# Editing a minibinder against Xenopus laevis up regulated post tail amputation-1 protein

Target sequence: MGISWASCVKNAENMEGRPPNYNSWQPGSSYTATIQNKAGDYLTSYIDDDDDDADVMFVPFAAKDPGVCDYTITEYNNTNDSPLSVAITFRVKEKTYRLCSNMKRDKKKIRQLCVKKRDLPPDKIHGTHCSFLFYMKNLSEDLYELQCADGLEQYLSYRKQKHAILKTVAVIHLDETCHMTISRN

Starting minibinder: NKRYRRLRKAAFRLARNVLDGKEEGVTVEEVYRTHLEIFRNDSPELGEQFERDFAEFMEEYRREKR

Co-folded model of the target and the binder:
């Protein structure tokens, strides 16, 4: 006995004037954390004083300074039953930057993880997608997958050169490179 | 290459902190090897450039401390 397909479809259509999977995100609590991949390397952002972009890498302890590896995780409460959504930000001097998907298409299919200066204060967000929110899906105790809410099925991961990327993954191909240990301070 | 210059700057700052005794748990050799690997994976040319730039950095550091 299982949940019928018709039951799932009915729930998707029960709200007049709303598309299925509509989100209403409100900012909530925040905390600081580190994010490590399976190898124990730290997600670290490198940015120069004059830049409004960054290089984001997974680096071992020896190479993390002077990059920023202490991120602010801001929880966003959602009116639907989706997983917890978070914004991932960091500060350099008086400027705040957020991790996001790159919505611009380039020659490659892999979307790059990017960093953008925060243009607006946190506020209520509505819609089916958001390029700077991540669904924080718990796998066990402190182990998570971070899926960008950009509607492209992209997960925080990394490449051979330790570059942090967003990896488009069919469910069958999701692997350990998408598994993150998030350690709250 | 902007990425090279940014990451090289980070590497040199970390190496200086280790040499000055401000950073523990890592050696200058480990900092060098870690970043050399990163640049070599980008291209052989950037790896070679980092070898030269790091040697110059170390020579300048030693002169500064005499």
């Amino acid at each position: 006995m299982g949940i019928s397909w018709a039951s799932c479809v009915k729930n998707a259509e029960n709200m007049e004037g709303r598309p299925p999977n509509y989100n209403s995100w409100q900012p909530g609590s925040s905390y600081t954390a580190t994010i490590q991949n399976k190898a124990g390397d730290y997600l670290t952002s490198y940015i120069d004083d004059d830049d409004d972009d960054a290089d984001v890498m997974f680096v071992p302890f020896a190479a993390k300074d002077p990059g920023v590896c202490d991120y602010t995780i801001t929880e966003y409460n959602n009116t639907n039953d989706s997983p917890l959504s978070v914004a991932i930000t960091f500060r350099v001097k008086e400027k705040t930057y957020r991790l996001c998907s790159n919505m611009k298409r380039d020659k490659k299919k892999i979307r790059q993880l990017c960093v953008k200066k925060r243009d607006l204060p946190p506020d209520k967000i509505h819609g089916t997608h958001c390029s700077f929110l991540f669904y924080m899906k718990n796998l066990s105790e402190d182990l998570y997958e971070l899926q960008c809410a950009d509607g492209l099925e992209q997960y925080l991961s990394y490449r051979k050169q330790k570059h942090a990327i967003l990896k488009t993954v069919a469910v069958i191909h999701l692997d350990e490179t998408c598994h993150m240990t998030i350690s709250r301070n | 290459n902007k990425r090279y210059r940014r990451l090289r700057k980070a590497a040199f700052r970390l190496a200086r902190n280790v040499l000055d005794g401000k950073e523990e748990g890592v050696t200058v050799e480990e900092v060098y090897r870690t970043h050399l690997e990163i640049f070599r994976n980008d291209s052989p040319e950037l790896g070679e450039q980092f070898e030269r730039d790091f040697a110059e950095f170390m020579e300048e550091y030693r002169r500064e401390k005499r």

All structures and binding outcomes here are computed, and none is measured.

## Round 1: Arg13Phe

How does Arg13Phe look for binding?

Result: Poor; predicted binding deteriorates. In the parent, the best design so far, Arg13 on the first helix rests against target Pro66. The variant cannot be placed reliably. Phenylalanine can stack on proline, but this target loop also carries Asp65, so losing the positive charge may matter. The edit is dropped.

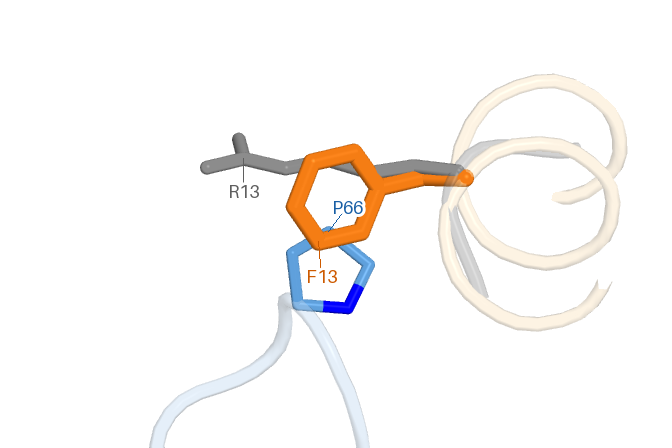
Arg13Phe beside target Pro66, with the old side chain gray, the new one orange and target residues blue. Throughout, dashed lines are the polar contacts of just the one model drawn; the text goes by what most predictions agree on, which may be fewer bonds.

## Round 2: Leu7Thr and Arg13Lys

True or false: relative to the parent, Leu7Thr with Arg13Lys would favor binding.

Result: False; the pair is predicted to disfavor it. These first-helix positions lie against target Tyr46 and Pro66, respectively, and no dependable pose emerges after the change. Threonine offers less hydrophobic surface and suits helices poorly, while lysine keeps the charge but loses arginine's flat tip. Either could be responsible, and neither stays.

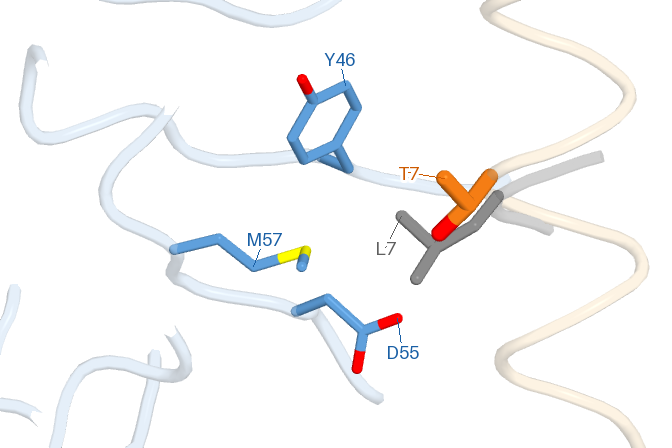
Leu7Thr with target Tyr46, Asp55 and Met57.

## Round 3: Leu14Asp and Glu24Ile

How does binding shift, if at all, with Leu14Asp and Glu24Ile?

Result: It shifts downward in the prediction. Leu14, on the first helix, touches target Ala63, while Glu24 in the binder's loop has no lasting partner. The variant's placement is uncertain. Aspartate may be unwelcome near backbone carbonyls and target Asp65, though its effect is not isolated. The parent stands.

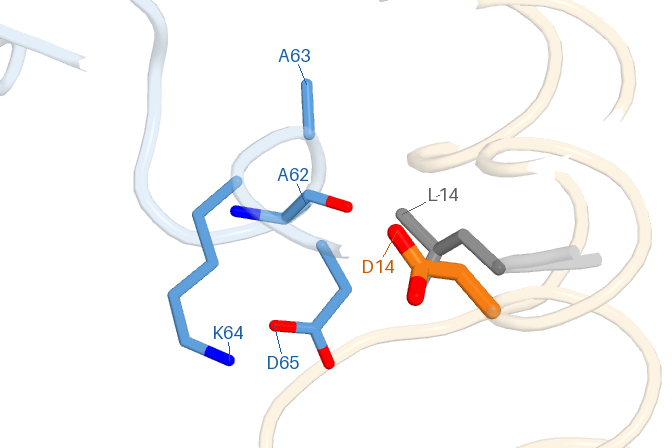
Leu14Asp beside the target stretch from Ala62 to Asp65.

## Round 4: Leu14Arg and Asn41Glu

Is Leu14Arg with Asn41Glu a favorable change for binding?

Result: Yes, predicted to be highly favorable. Where leucine touched target Ala63, Arg14 hydrogen-bonds to the backbone of target Phe61, Ala62 and Lys64 and rests against Phe61, Ala62 and Pro66. Arginine's several donors are well suited to the carbonyls exposed at a helix end. Binder Arg13 also gains a salt bridge to target Asp65, and binder Glu23 no longer sits near that like charge.

On the second helix, Glu41 touches target Gln161 just as asparagine did. The contacts point toward Arg14, but the edits are not tested separately. Both carry forward.

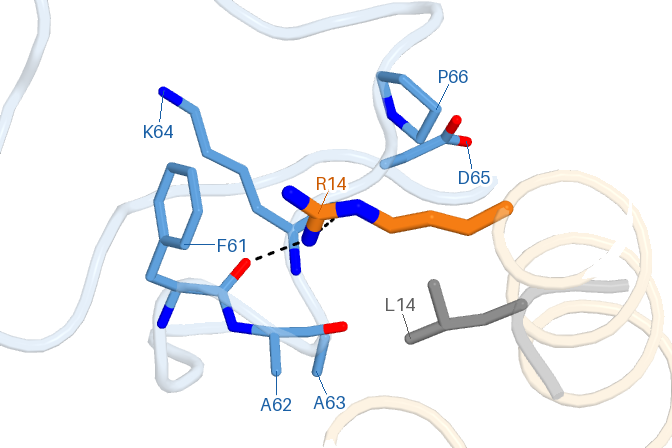
Leu14Arg with the target stretch from Phe61 to Pro66.

## Round 5: Glu30Trp and Val31Phe

Are Glu30Trp and Val31Phe predicted to strengthen or weaken binding?

Result: To weaken it greatly. Both original residues, on the second helix, only graze target Ala62, and the variant has no trustworthy pose. Two large rings may crowd this edge or disturb the binder's own packing. Both are discarded.

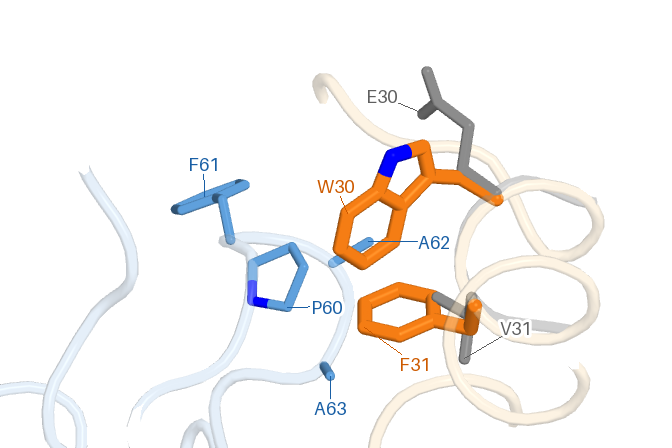
Glu30Trp and Val31Phe, overlaid on the parent's pose, near target Pro60 to Ala63.

## Round 6: Arg14Lys and His35Tyr

How do Arg14Lys and His35Tyr look for binding?

Result: Promising; predicted binding improves. His35, on the second helix, simply lay against target Ala63. Tyr35 keeps that contact, reaches target Tyr46, and hydrogen-bonds to both Tyr46 and the Ala63 backbone. Lys14 retains the backbone bonds to target Phe61 and Lys64 but loses the one to Ala62. Tyrosine's longer reach and hydroxyl plausibly outweigh that loss. Both edits enter the parent.

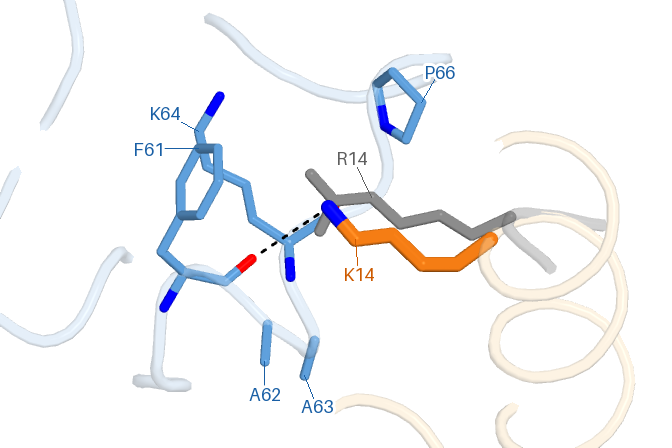
Arg14Lys with target Phe61, Ala62, Ala63, Lys64 and Pro66.

## Round 7: Arg6Ile and Arg13Leu

True or false: Arg6Ile with Arg13Leu would favor binding.

Result: False; modelled binding falls sharply. Arg6, on the first helix, forms salt bridges with target Asp51, Asp53 and Asp55 and a hydrogen bond to the Asp53 backbone. Isoleucine merely touches target Tyr46 and Asp48. Leu13 gives up the bridge to target Asp65 and finds no regular partner. Removing two positive charges from such an acidic surface probably explains the fall. Neither edit is kept.

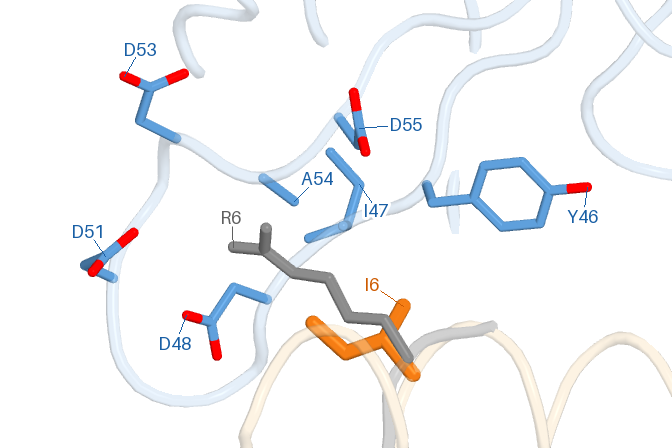
Arg6Ile with target Tyr46, Asp48, Asp51, Asp53 and Asp55.

## Round 8: Lys14Arg and Glu23Ala

Which way does binding move, if at all, with Lys14Arg and Glu23Ala?

Result: Upward, in the prediction. Arg14 restores the backbone hydrogen bond to target Ala62 while keeping those to Phe61 and Lys64. In the binder's loop, Ala23 loses glutamate's contact with target Pro66, but also removes a negative charge facing an acidic target. Either edit could help, and both carry forward.

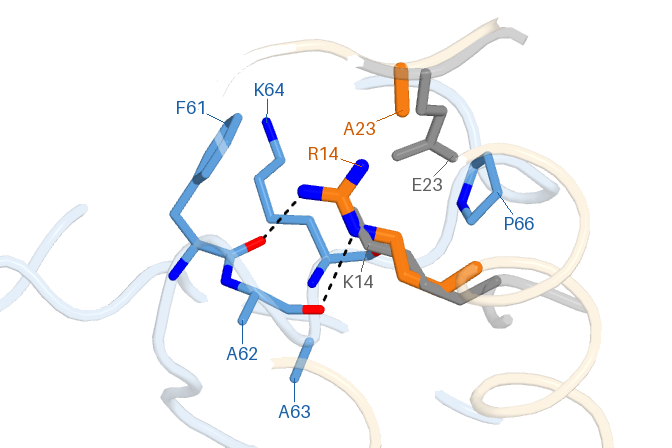
Lys14Arg and Glu23Ala near target Phe61 to Lys64 and Pro66.

## Round 9: Leu7Tyr

Is Leu7Tyr a favorable change?

Result: No, it is predicted to be unfavorable. Tyr7 keeps leucine's contact with target Tyr46, adds contacts with Asp55 and Met57, and hydrogen-bonds to Asp55. Meanwhile, binder Arg3 loses touch with target Met57. These contacts do not readily explain the decline, though the larger ring may crowd its neighbors. Leu7 stays.

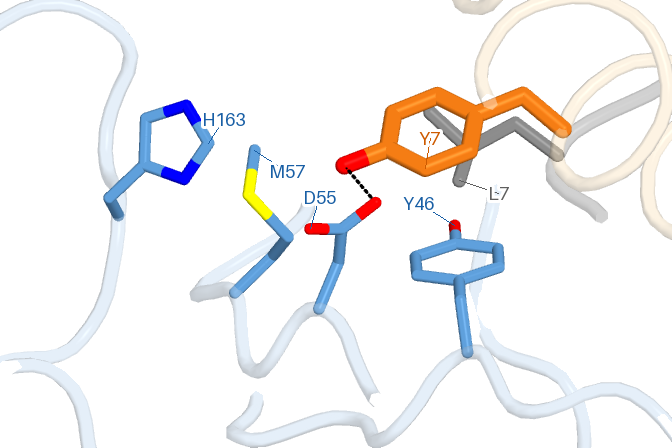
Leu7Tyr with target Tyr46, Asp55, Met57 and His163.

## Round 10: Arg3His

Is Arg3His predicted to strengthen or weaken binding?

Result: To strengthen it. Near the start of the first helix, Arg3 forms a salt bridge with target Asp55 and touches Met57. His3 instead rests against Asp55 and hydrogen-bonds to it. Binder Arg6 already pairs with that aspartate, so a compact partner may fit better than a second long, charged chain. The contacts alone do not settle the reason. His3 joins the parent.

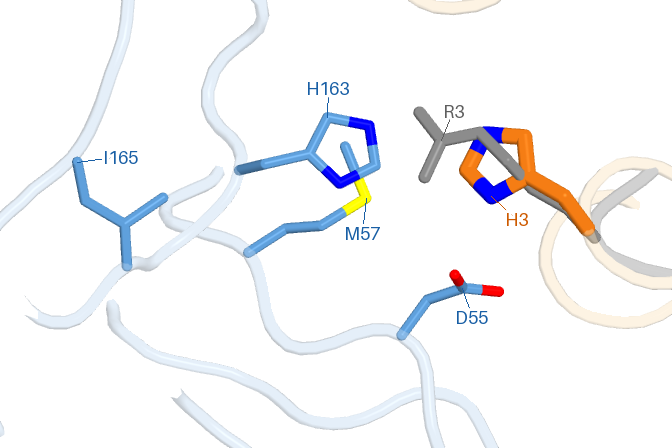
Arg3His with target Asp55, Met57, His163 and Ile165.

## Round 11: Ala10Gly and Tyr35Phe

How do Ala10Gly and Tyr35Phe look for binding?

Result: Poor; computed binding deteriorates. Ala10, on the first helix, sits against target Tyr46 and Asp65, whereas glycine only brushes Tyr46 and Pro66. Phe35 keeps the ring contacts with target Tyr46 and Ala63 but loses both hydrogen bonds. The missing hydroxyl, the missing methyl and glycine's flexibility could all contribute. The parent is unchanged.

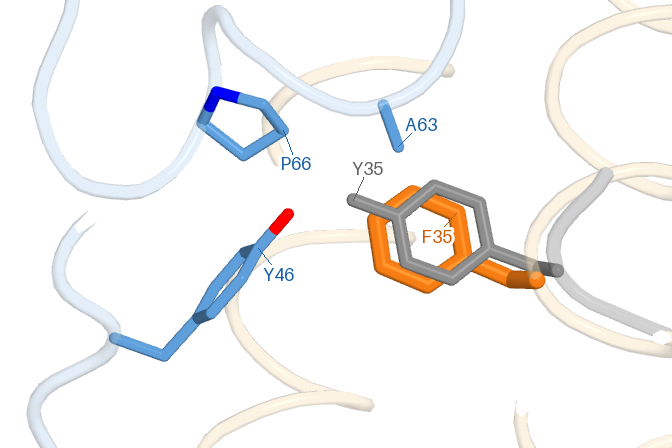
Tyr35Phe with target Tyr46, Ala63 and Pro66.

## Round 12: Tyr35Asp and Glu41Asp

True or false: Tyr35Asp with Glu41Asp would favor binding.

Result: False; predicted binding is much weaker. Asp35 loses all of tyrosine's packing and hydrogen bonds with target Tyr46 and Ala63. Binder Arg13 also loses its bridge to target Asp65. Position 41 has only glancing contact before and after, with target Lys160 to Lys162 and then Lys160 alone, making position 35 the likelier cause. Both edits are dropped.

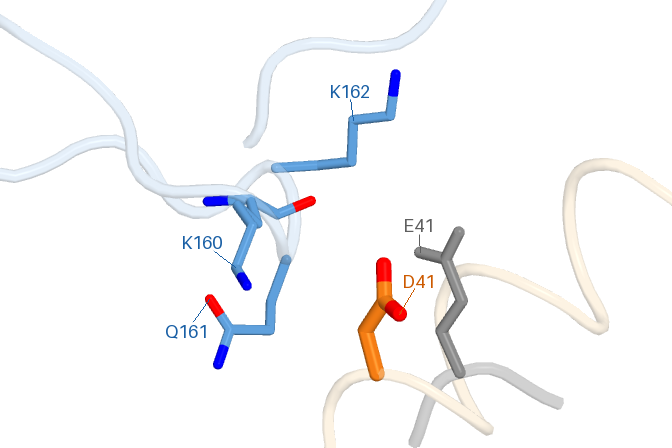
Glu41Asp with target Lys160, Gln161 and Lys162.

## Round 13: Glu30Phe and Asp42Asn

How does binding shift with Glu30Phe and Asp42Asn?

Result: Steeply downward, as modelled. On the second helix, Phe30 trades a faint contact with target Ala62 for packing against Pro60 and Phe61, and Asn42 loses aspartate's light touch on target His163. The binder changes position, breaking contacts between its Leu7, Ala10 and Arg14 and target Met57, Asp65 and Phe61, respectively. The new ring may gain its contacts at the central interface's expense. Neither edit stays.

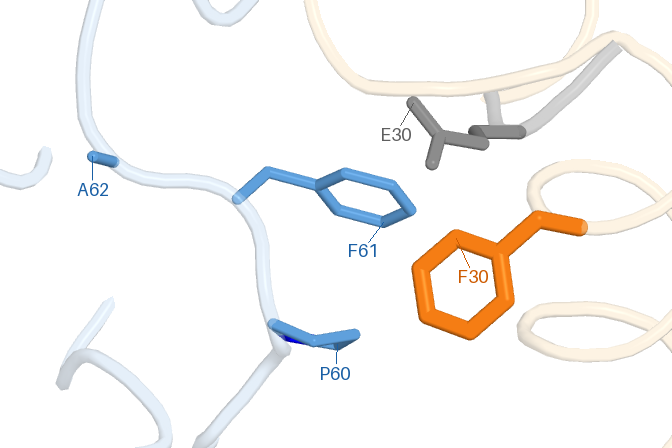
Glu30Phe with target Pro60, Phe61 and Ala62.

## Round 14: Val26Leu and Val31His

Is Val26Leu with Val31His a favorable change?

Result: No, predicted to be strongly unfavorable. Leu26 in the binder's loop still meets target Ala62, and His31 skims it, just as the valines did. Yet binder Ala10 and Arg13 lose contact with target Asp65 and Pro66, and Arg14 loses its backbone bond to target Phe61. The larger side chains may disturb how the first helix sits, though their own contacts explain little. The valines remain.

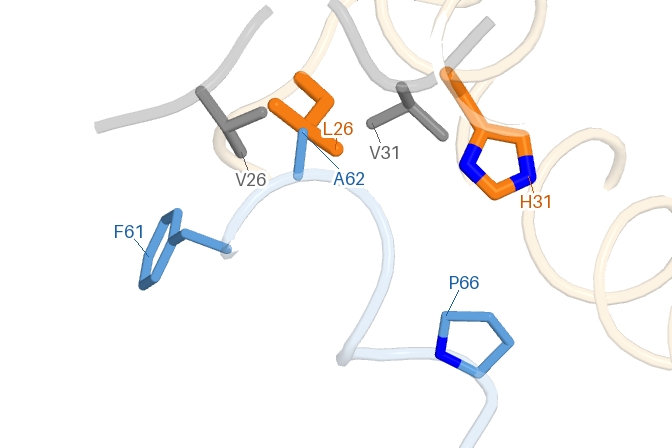
Val26Leu and Val31His near target Phe61, Ala62 and Pro66.

## Round 15: Leu7Tyr and Arg13Met

Are Leu7Tyr and Arg13Met predicted to strengthen or weaken binding?

Result: To weaken it greatly. Tyr7 keeps leucine's contacts with target Tyr46 and Met57 and again hydrogen-bonds to Asp55. Met13 loses arginine's bridge to target Asp65 and its contact with Pro66, and binder Lys9 loses its bridge to target Asp48. Leu7Tyr alone cost less on an earlier parent, suggesting that removing Arg13 adds to the damage. Both are discarded.

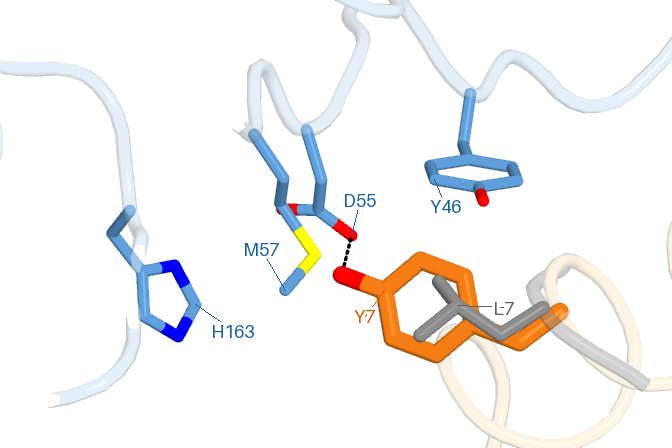
Leu7Tyr among target Tyr46, Asp55, Met57 and His163.

## The final design

The best design comes from round 10 and carries Arg3His, Leu14Arg, Glu23Ala, His35Tyr and Asn41Glu. It is predicted to bind far better than the start, with a confidently modelled interface.

Final sequence: NKHYRRLRKAAFRRARNVLDGKAEGVTVEEVYRTYLEIFREDSPELGEQFERDFAEFMEEYRREKR

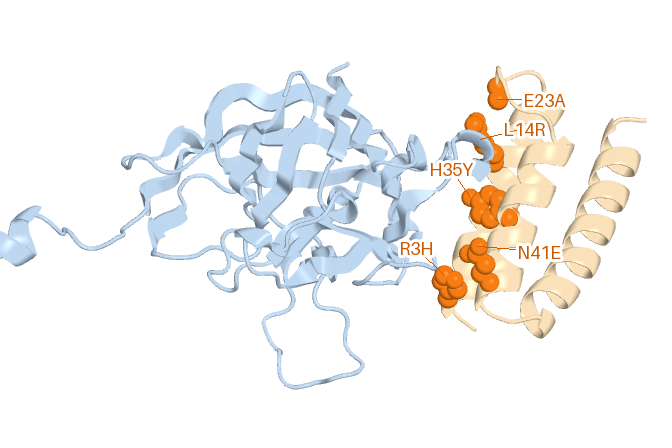
The final complex, with the target pale blue, the binder pale orange and side chains that differ from the start as orange spheres.

## What this target wants

The predictions favor a positively charged first helix. Binder Lys2, Arg6 and Lys9 meet the target's aspartates at 48, 51, 53 and 55, while Arg13 pairs with target Asp65. Position 14 suits a long hydrogen-bond donor, probably best arginine, for the backbone of target Phe61, Ala62 and Lys64. At position 3, histidine is favored over arginine beside target Asp55.

Around target Tyr46, the predictions favor binder Leu7 and Ala10 for packing and Tyr35 for both its ring and its hydroxyl. Binder Val26, Thr34 and Ile38 supply flanking contacts with target Ala62, Pro60 and Lys162.

They disfavor tyrosine at binder position 7 and phenylalanine at 13. With less certainty, because the edits came in pairs, they also argue against other replacements of Arg6 or Arg13, aspartate at 14 or 35, glycine at 10, and bulkier side chains at 26, 30 and 31.